# Reading a nanobody interface one mutation at a time

The target is a MADF domain-containing protein from Ixodidae, the hard ticks.

Target sequence: MEAFLETVRGYPCLYDKSNIDFKDKDLRAIRWHMIGQQFGMTGEQAAGKFKNFRDRWLKVALEKKKAYKSGAPGKEGKAKSEWTYYYILDSFLRKTPYYAEK

Starting nanobody, numbered sequentially along the chain: QVQLQESGGGLVQPGGSLRLSCAASGSIISGANIGWYRQAPGKQREPVAISLSDGYLFYAEPVKGRFTISRDNAQNKVYLQMNSLKPEDTAVYYCWLSDSRRGIKSWGQGTQVTVSS

Everything below was computed rather than measured: the structures are models, and how well each design binds was inferred from how favorable its modelled interface looked.

## 1. Mutant N33F

The first mutation, N33F, was in CDR1 of the nanobody. In the starting design, N33 made only marginal contact with the target's L27. Predicted binding was much weaker with phenylalanine there, so the starting design remained the running best. The model gave no trustworthy placement for the mutant, so F33 has no contacts to read. Phenylalanine is far bulkier than asparagine, and a likely reason is that this spot had no room for it.

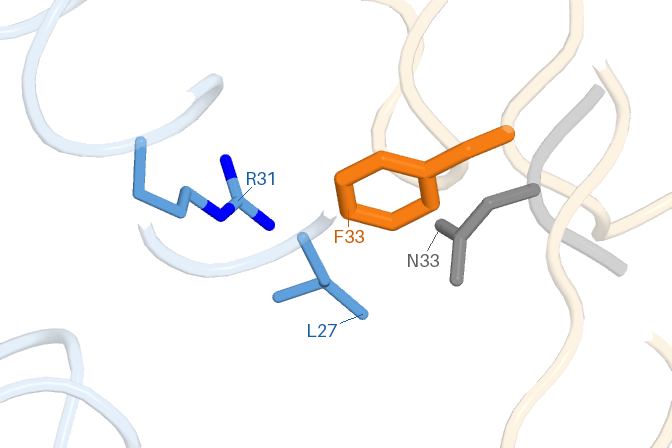
Close-up of N33F with target residues L27 and R31 in blue, the old side chain in gray and the new one in orange. Dashes in these pictures mark polar contacts in a single prediction; the text goes by what most predictions agree on, which may be fewer bonds.

## 2. Mutant L52N

L52 sits in CDR2, where it packed against I30 and R31 of the target. The mutation L52N exchanged this greasy side chain for a polar one of similar size. The result was much weaker predicted binding, and the mutation was dropped. Again the complex could not be modelled with confidence. Asparagine probably could not replace the hydrophobic contact that leucine made with I30.

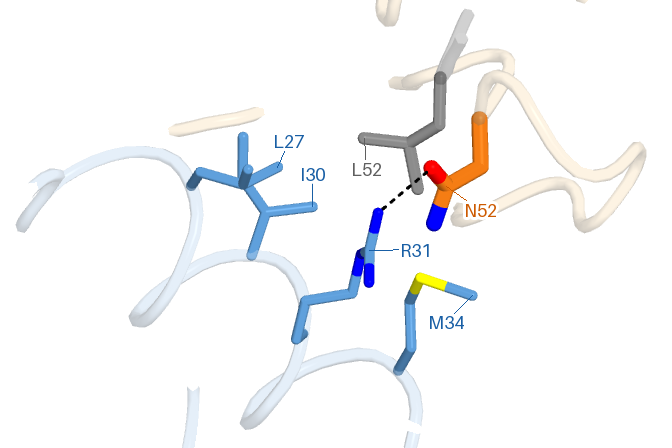
Close-up of L52N with target residues L27, I30, R31 and M34.

## 3. Mutant S100M

This mutation fell in CDR3. S100 packed on the target's I20 and hydrogen-bonded to D21, and S100M put a long, flexible, hydrophobic side chain in its place. Predicted binding was stronger, and S100M was carried forward in a new running best. M100 still packed on I20 and now reached D24 as well, while the hydrogen bond to D21 was gone. The broader packing of a larger hydrophobic side chain plausibly outweighed that lost bond.

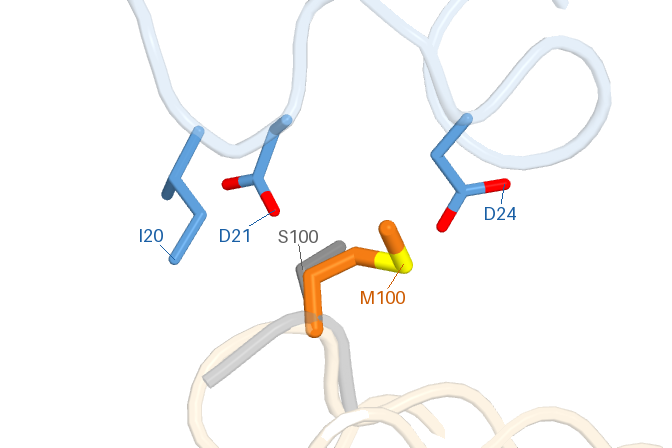
Close-up of S100M with target residues I20, D21 and D24.

## 4. Mutant F58D

F58, in CDR2, packed on three target residues: I30, H33 and Q37. F58D replaced its aromatic ring with a small, negatively charged side chain. Predicted binding was much weaker, and the running best kept F58. No dependable pose emerged for the mutant. Aspartate has neither the size nor the hydrophobic character to fill the place of a phenylalanine, which probably cost the design its packing on I30.

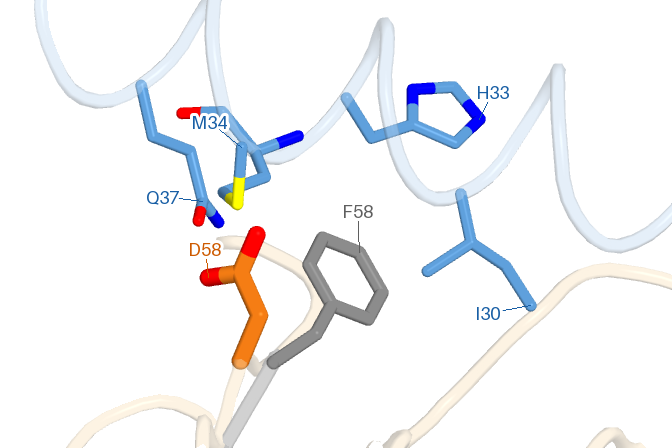
Close-up of F58D, laid onto the earlier design's pose, with target residues I30, H33, M34 and Q37.

## 5. Mutant Y56T

Y56, also in CDR2, packed on the target's M34. The mutation Y56T cut this large aromatic residue down to a small one. Predicted binding was essentially unchanged, and the mutation was not kept. T56 made only slight contact with R31 and M34. Nearby, the binder's P47 packed on H33 and its E61 packed on Q37, though E61 lost its hydrogen bond to Q37. These small gains and losses may have roughly cancelled, which would suggest that the tyrosine ring was contributing little.

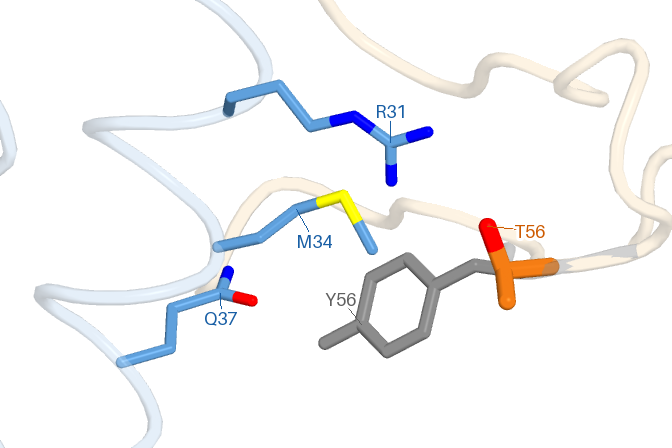
Close-up of Y56T with target residues R31, M34 and Q37.

## 6. Mutant F58N/M100H

Two mutations were made together. In CDR2, F58N replaced the ring that packed on I30, H33 and Q37; in CDR3, M100H replaced the methionine that packed on I20 and D24. Together they gave much weaker predicted binding, and neither was carried forward. With no reliable pose, the contacts cannot divide the blame. Both changes put a more polar side chain where a hydrophobic one had packed, so either or both could have contributed.

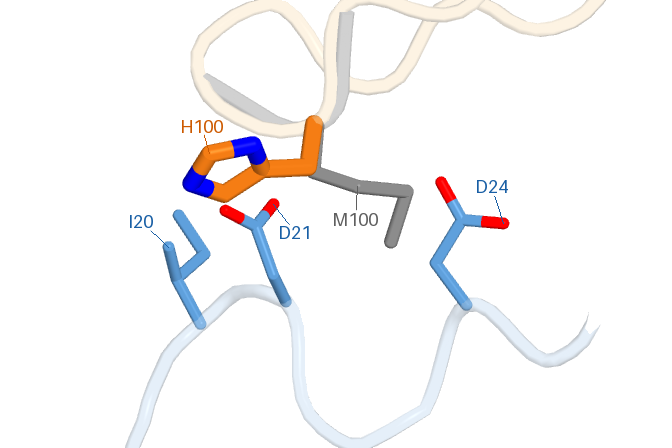
Close-up of M100H, laid onto the earlier design's pose, with target residues I20, D21 and D24.

## 7. Mutant D54T/S98V

This pair altered two polar contacts. D54, in CDR2, formed a salt bridge with the target's R31, and S98, in CDR3, hydrogen-bonded to D24. D54T removed a negative charge, and S98V swapped a hydroxyl group for a hydrocarbon side chain. Predicted binding was much weaker, so D54 and S98 both stayed. The mutant had no confidently modelled interface. Threonine cannot form a salt bridge and valine's side chain cannot hydrogen-bond, so both losses may have mattered, but this mutant does not separate them.

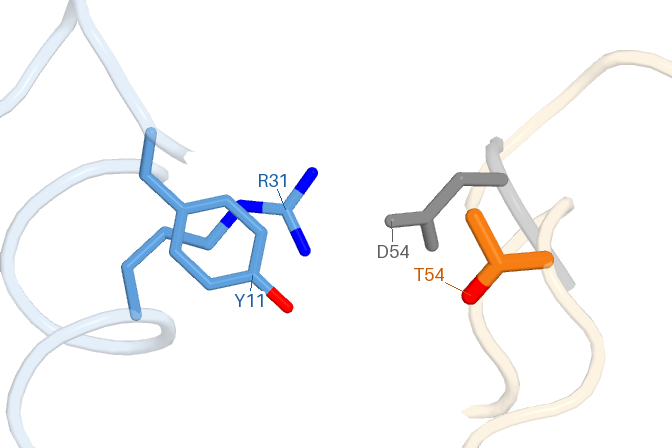
Close-up of D54T with target residues Y11 and R31.

## 8. Mutant Y56I/K105H

Here Y56I replaced the CDR2 tyrosine that packed on M34, while K105H changed a CDR3 lysine that packed on D24 and formed salt bridges with D24 and D26. Predicted binding was stronger, and both mutations entered the running best. I56 still packed on M34. H105 hydrogen-bonded to D24 and D26 and packed on D26. Elsewhere in the binder, E61 packed on Q37 and W96 packed on L27. Isoleucine suits a hydrophobic neighbor such as M34, and histidine can still make polar contacts with acids, but the gain belongs to the pair and cannot be assigned to either mutation.

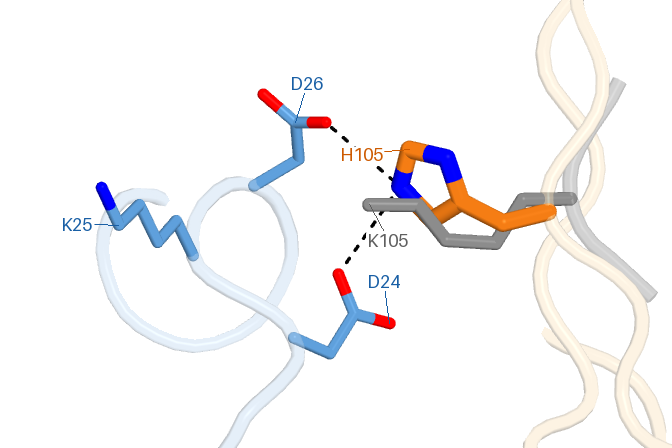
Close-up of K105H with target residues D24, K25 and D26.

## 9. Mutant L52E/F58Y

Both mutations were in CDR2. L52 now packed on I30, R31 and M34, and F58 on I30, H33, M34 and Q37. L52E introduced a negative charge, while F58Y kept the aromatic ring and added a hydroxyl group. The pair had much weaker predicted binding and was set aside. The model offered no pose worth interpreting. Glutamate's charge would sit poorly against I30 and M34, even with R31 close by, but the pair alone cannot show which mutation was responsible.

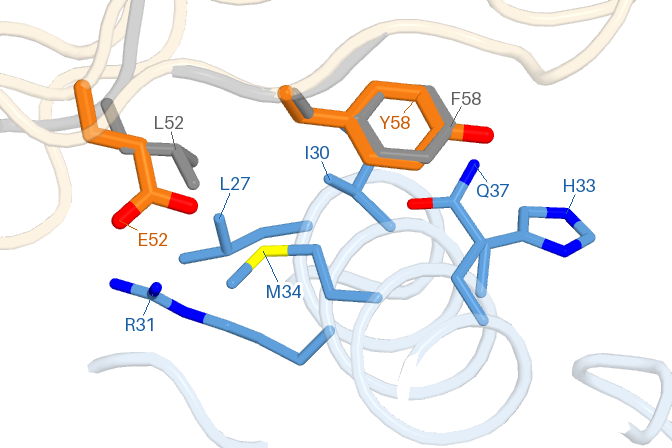
Close-up of L52E/F58Y, laid onto the earlier design's pose, with target residues L27, I30, R31, H33, M34 and Q37.

## 10. Mutant F58P

F58P changed the same CDR2 phenylalanine, which packed on I30, H33, M34 and Q37, to proline. Predicted binding was much weaker, and F58 stayed in the running best. The mutant's position on the target could not be modelled reliably. Proline is smaller, lacks an aromatic ring and restricts the backbone, and any of these could have disturbed this part of the interface.

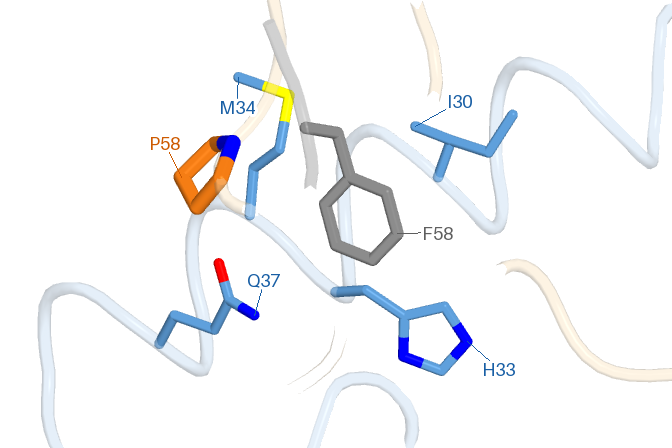
Close-up of F58P, laid onto the earlier design's pose, with target residues I30, H33, M34 and Q37.

## 11. Mutant L52I

L52I exchanged one hydrophobic side chain for another of equal size but different branching, at the CDR2 position that packed on I30, R31 and M34. Predicted binding was about the same, and leucine was retained. I52 kept its packing on R31 and M34 but lost I30. The binder's Y37 also lost its contact with I30, while N33 gained packing on L27. Preserving size and hydrophobicity probably preserved most of what this position offered.

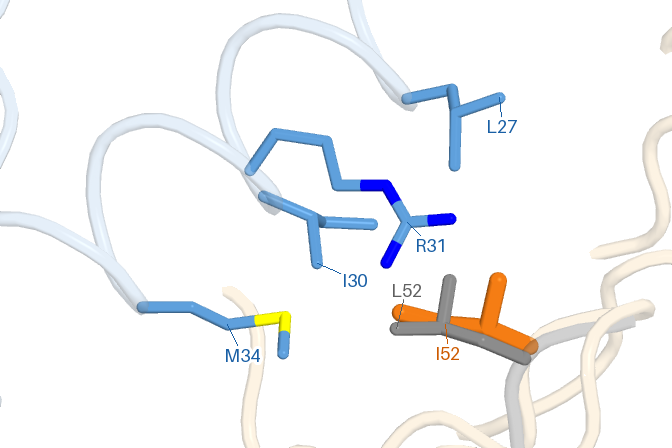
Close-up of L52I with target residues L27, I30, R31 and M34.

## 12. Mutant S98Y

S98, in CDR3, hydrogen-bonded to the target's D24. S98Y kept a hydroxyl group but placed it on a much larger aromatic side chain. Predicted binding was much weaker, and the serine remained. No believable pose was found. Since tyrosine can also hydrogen-bond, its bulk is the likelier problem.

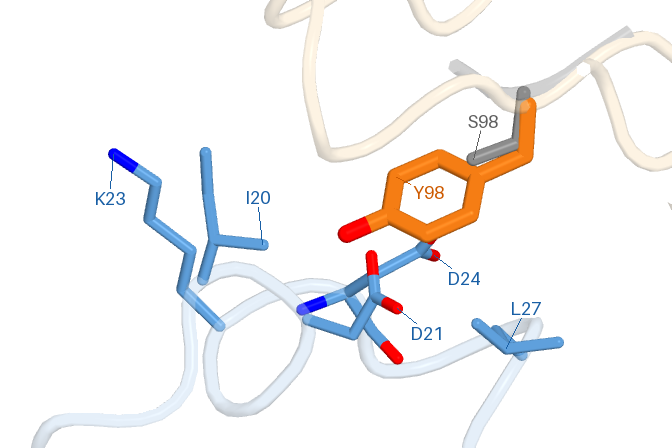
Close-up of S98Y, laid onto the earlier design's pose, with target residues I20, D21, K23, D24 and L27.

## 13. Mutant F58Y

F58Y was now made alone, at the CDR2 position that packed on I30, H33, M34 and Q37. Predicted binding was stronger, and Y58 joined the running best. Y58 packed on the same four target residues, so the contacts do not explain the improvement. Perhaps the added hydroxyl suited the more polar surroundings near H33 and Q37, while the ring kept its packing.

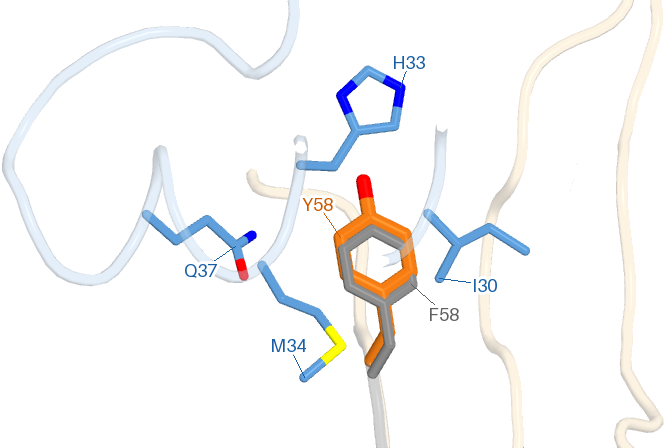
Close-up of F58Y with target residues I30, H33, M34 and Q37.

## 14. Mutant L52K

L52K put a long, positively charged side chain at the CDR2 position where leucine packed on I30, R31 and M34. Predicted binding was much weaker, and L52 stayed. The complex again had no confident model. Lysine's charge would be poorly matched to I30 and M34, and would be repelled by the like charge of R31.

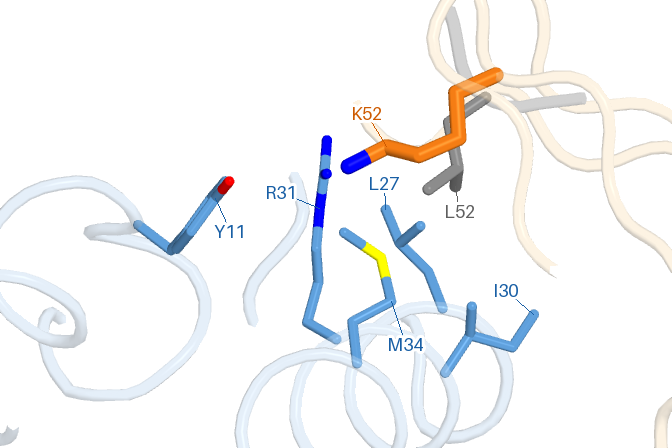
Close-up of L52K, laid onto the earlier design's pose, with target residues Y11, L27, I30, R31 and M34.

## 15. Mutant I50W/M100H

I50, in CDR2, packed on I30, and M100, in CDR3, packed on I20 and D24. I50W substituted a much larger aromatic residue, and M100H a more polar one. Together they gave much weaker predicted binding, and neither was adopted. Without a dependable pose, the causes cannot be separated. Tryptophan may have been too large for its site, and histidine may have packed less well on I20.

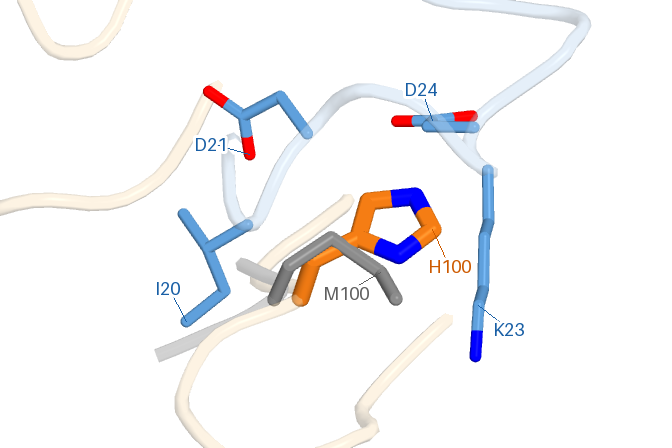
Close-up of M100H with target residues I20, D21, K23 and D24.

## 16. Mutant Y58F/M100S

These mutations restored the starting residues at two positions. Y58 packed on I30, H33, M34 and Q37, and M100 on I20 and D24. Predicted binding was weaker, though not drastically so, and the running best kept Y58 and M100. F58 packed on the same four residues. S100 regained its hydrogen bond to D21 but packed only on I20. The binder's Y37 gained a hydrogen bond to the backbone of D26, yet E61 lost its bond to Q37, and H105 lost both its contacts with D26 while packing on D24. Reduced hydrophobic contact at position 100 may be part of the reason, but the two reversions were not separated here.

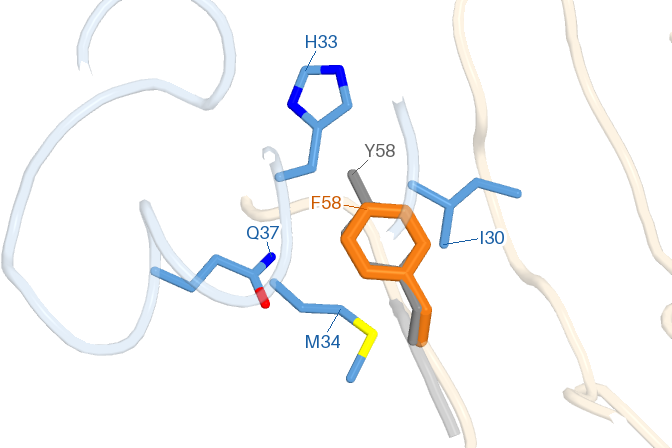
Close-up of Y58F with target residues I30, H33, M34 and Q37.

## The final design

The overall best was mutant 13, which carries Y56I, F58Y, S100M and K105H. Its predicted binding was much stronger than that of the starting design, although its modelled interface earned only moderate confidence.

Final nanobody: QVQLQESGGGLVQPGGSLRLSCAASGSIISGANIGWYRQAPGKQREPVAISLSDGILYYAEPVKGRFTISRDNAQNKVYLQMNSLKPEDTAVYYCWLSDMRRGIHSWGQGTQVTVSS

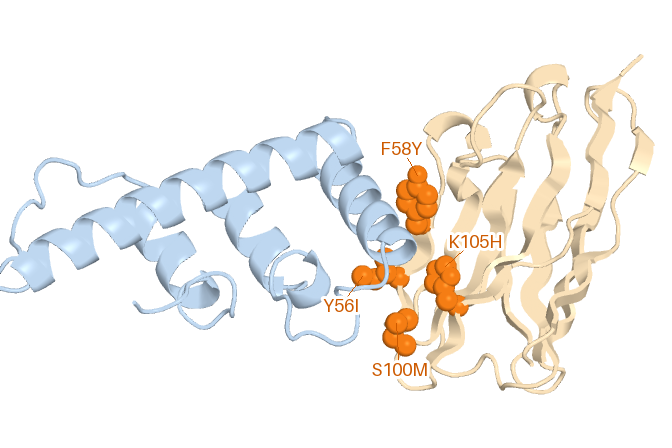
The whole final complex, with the target in pale blue, the binder in pale orange and the side chains that differ from the start as orange spheres.

## What this target wants from a binder

The predictions favor a hydrophobic center built around the target's I30, with polar and charged contacts around it. Position 52 calls for a mid-sized hydrophobic side chain: leucine and isoleucine scored alike, while asparagine and lysine were much weaker, as was glutamate when paired with F58Y. Position 58 needs an aromatic ring, with tyrosine favored over phenylalanine; aspartate and proline are to be avoided, and asparagine also fared badly, though only alongside M100H. I50 packs on I30 too, and tryptophan there is a doubtful choice, tested only in a losing pair.

In CDR3, methionine at position 100 is favored over serine for packing on I20 and D24. Histidine there appeared only in losing pairs, so its own effect is unresolved. The target's acidic D24 and D26 appear to suit a partner at position 105 that can make polar contacts with them. Histidine did so in the final design, but it arrived with Y56I, so its share of that gain is unknown. Position 56 seems forgiving, since threonine changed little.

Position 98 favors a small residue that can hydrogen-bond to D24, and tyrosine is best avoided. D54 is worth keeping for its salt bridge with R31, though its loss was tested only together with S98V. At position 33, the predictions favor asparagine over bulky phenylalanine.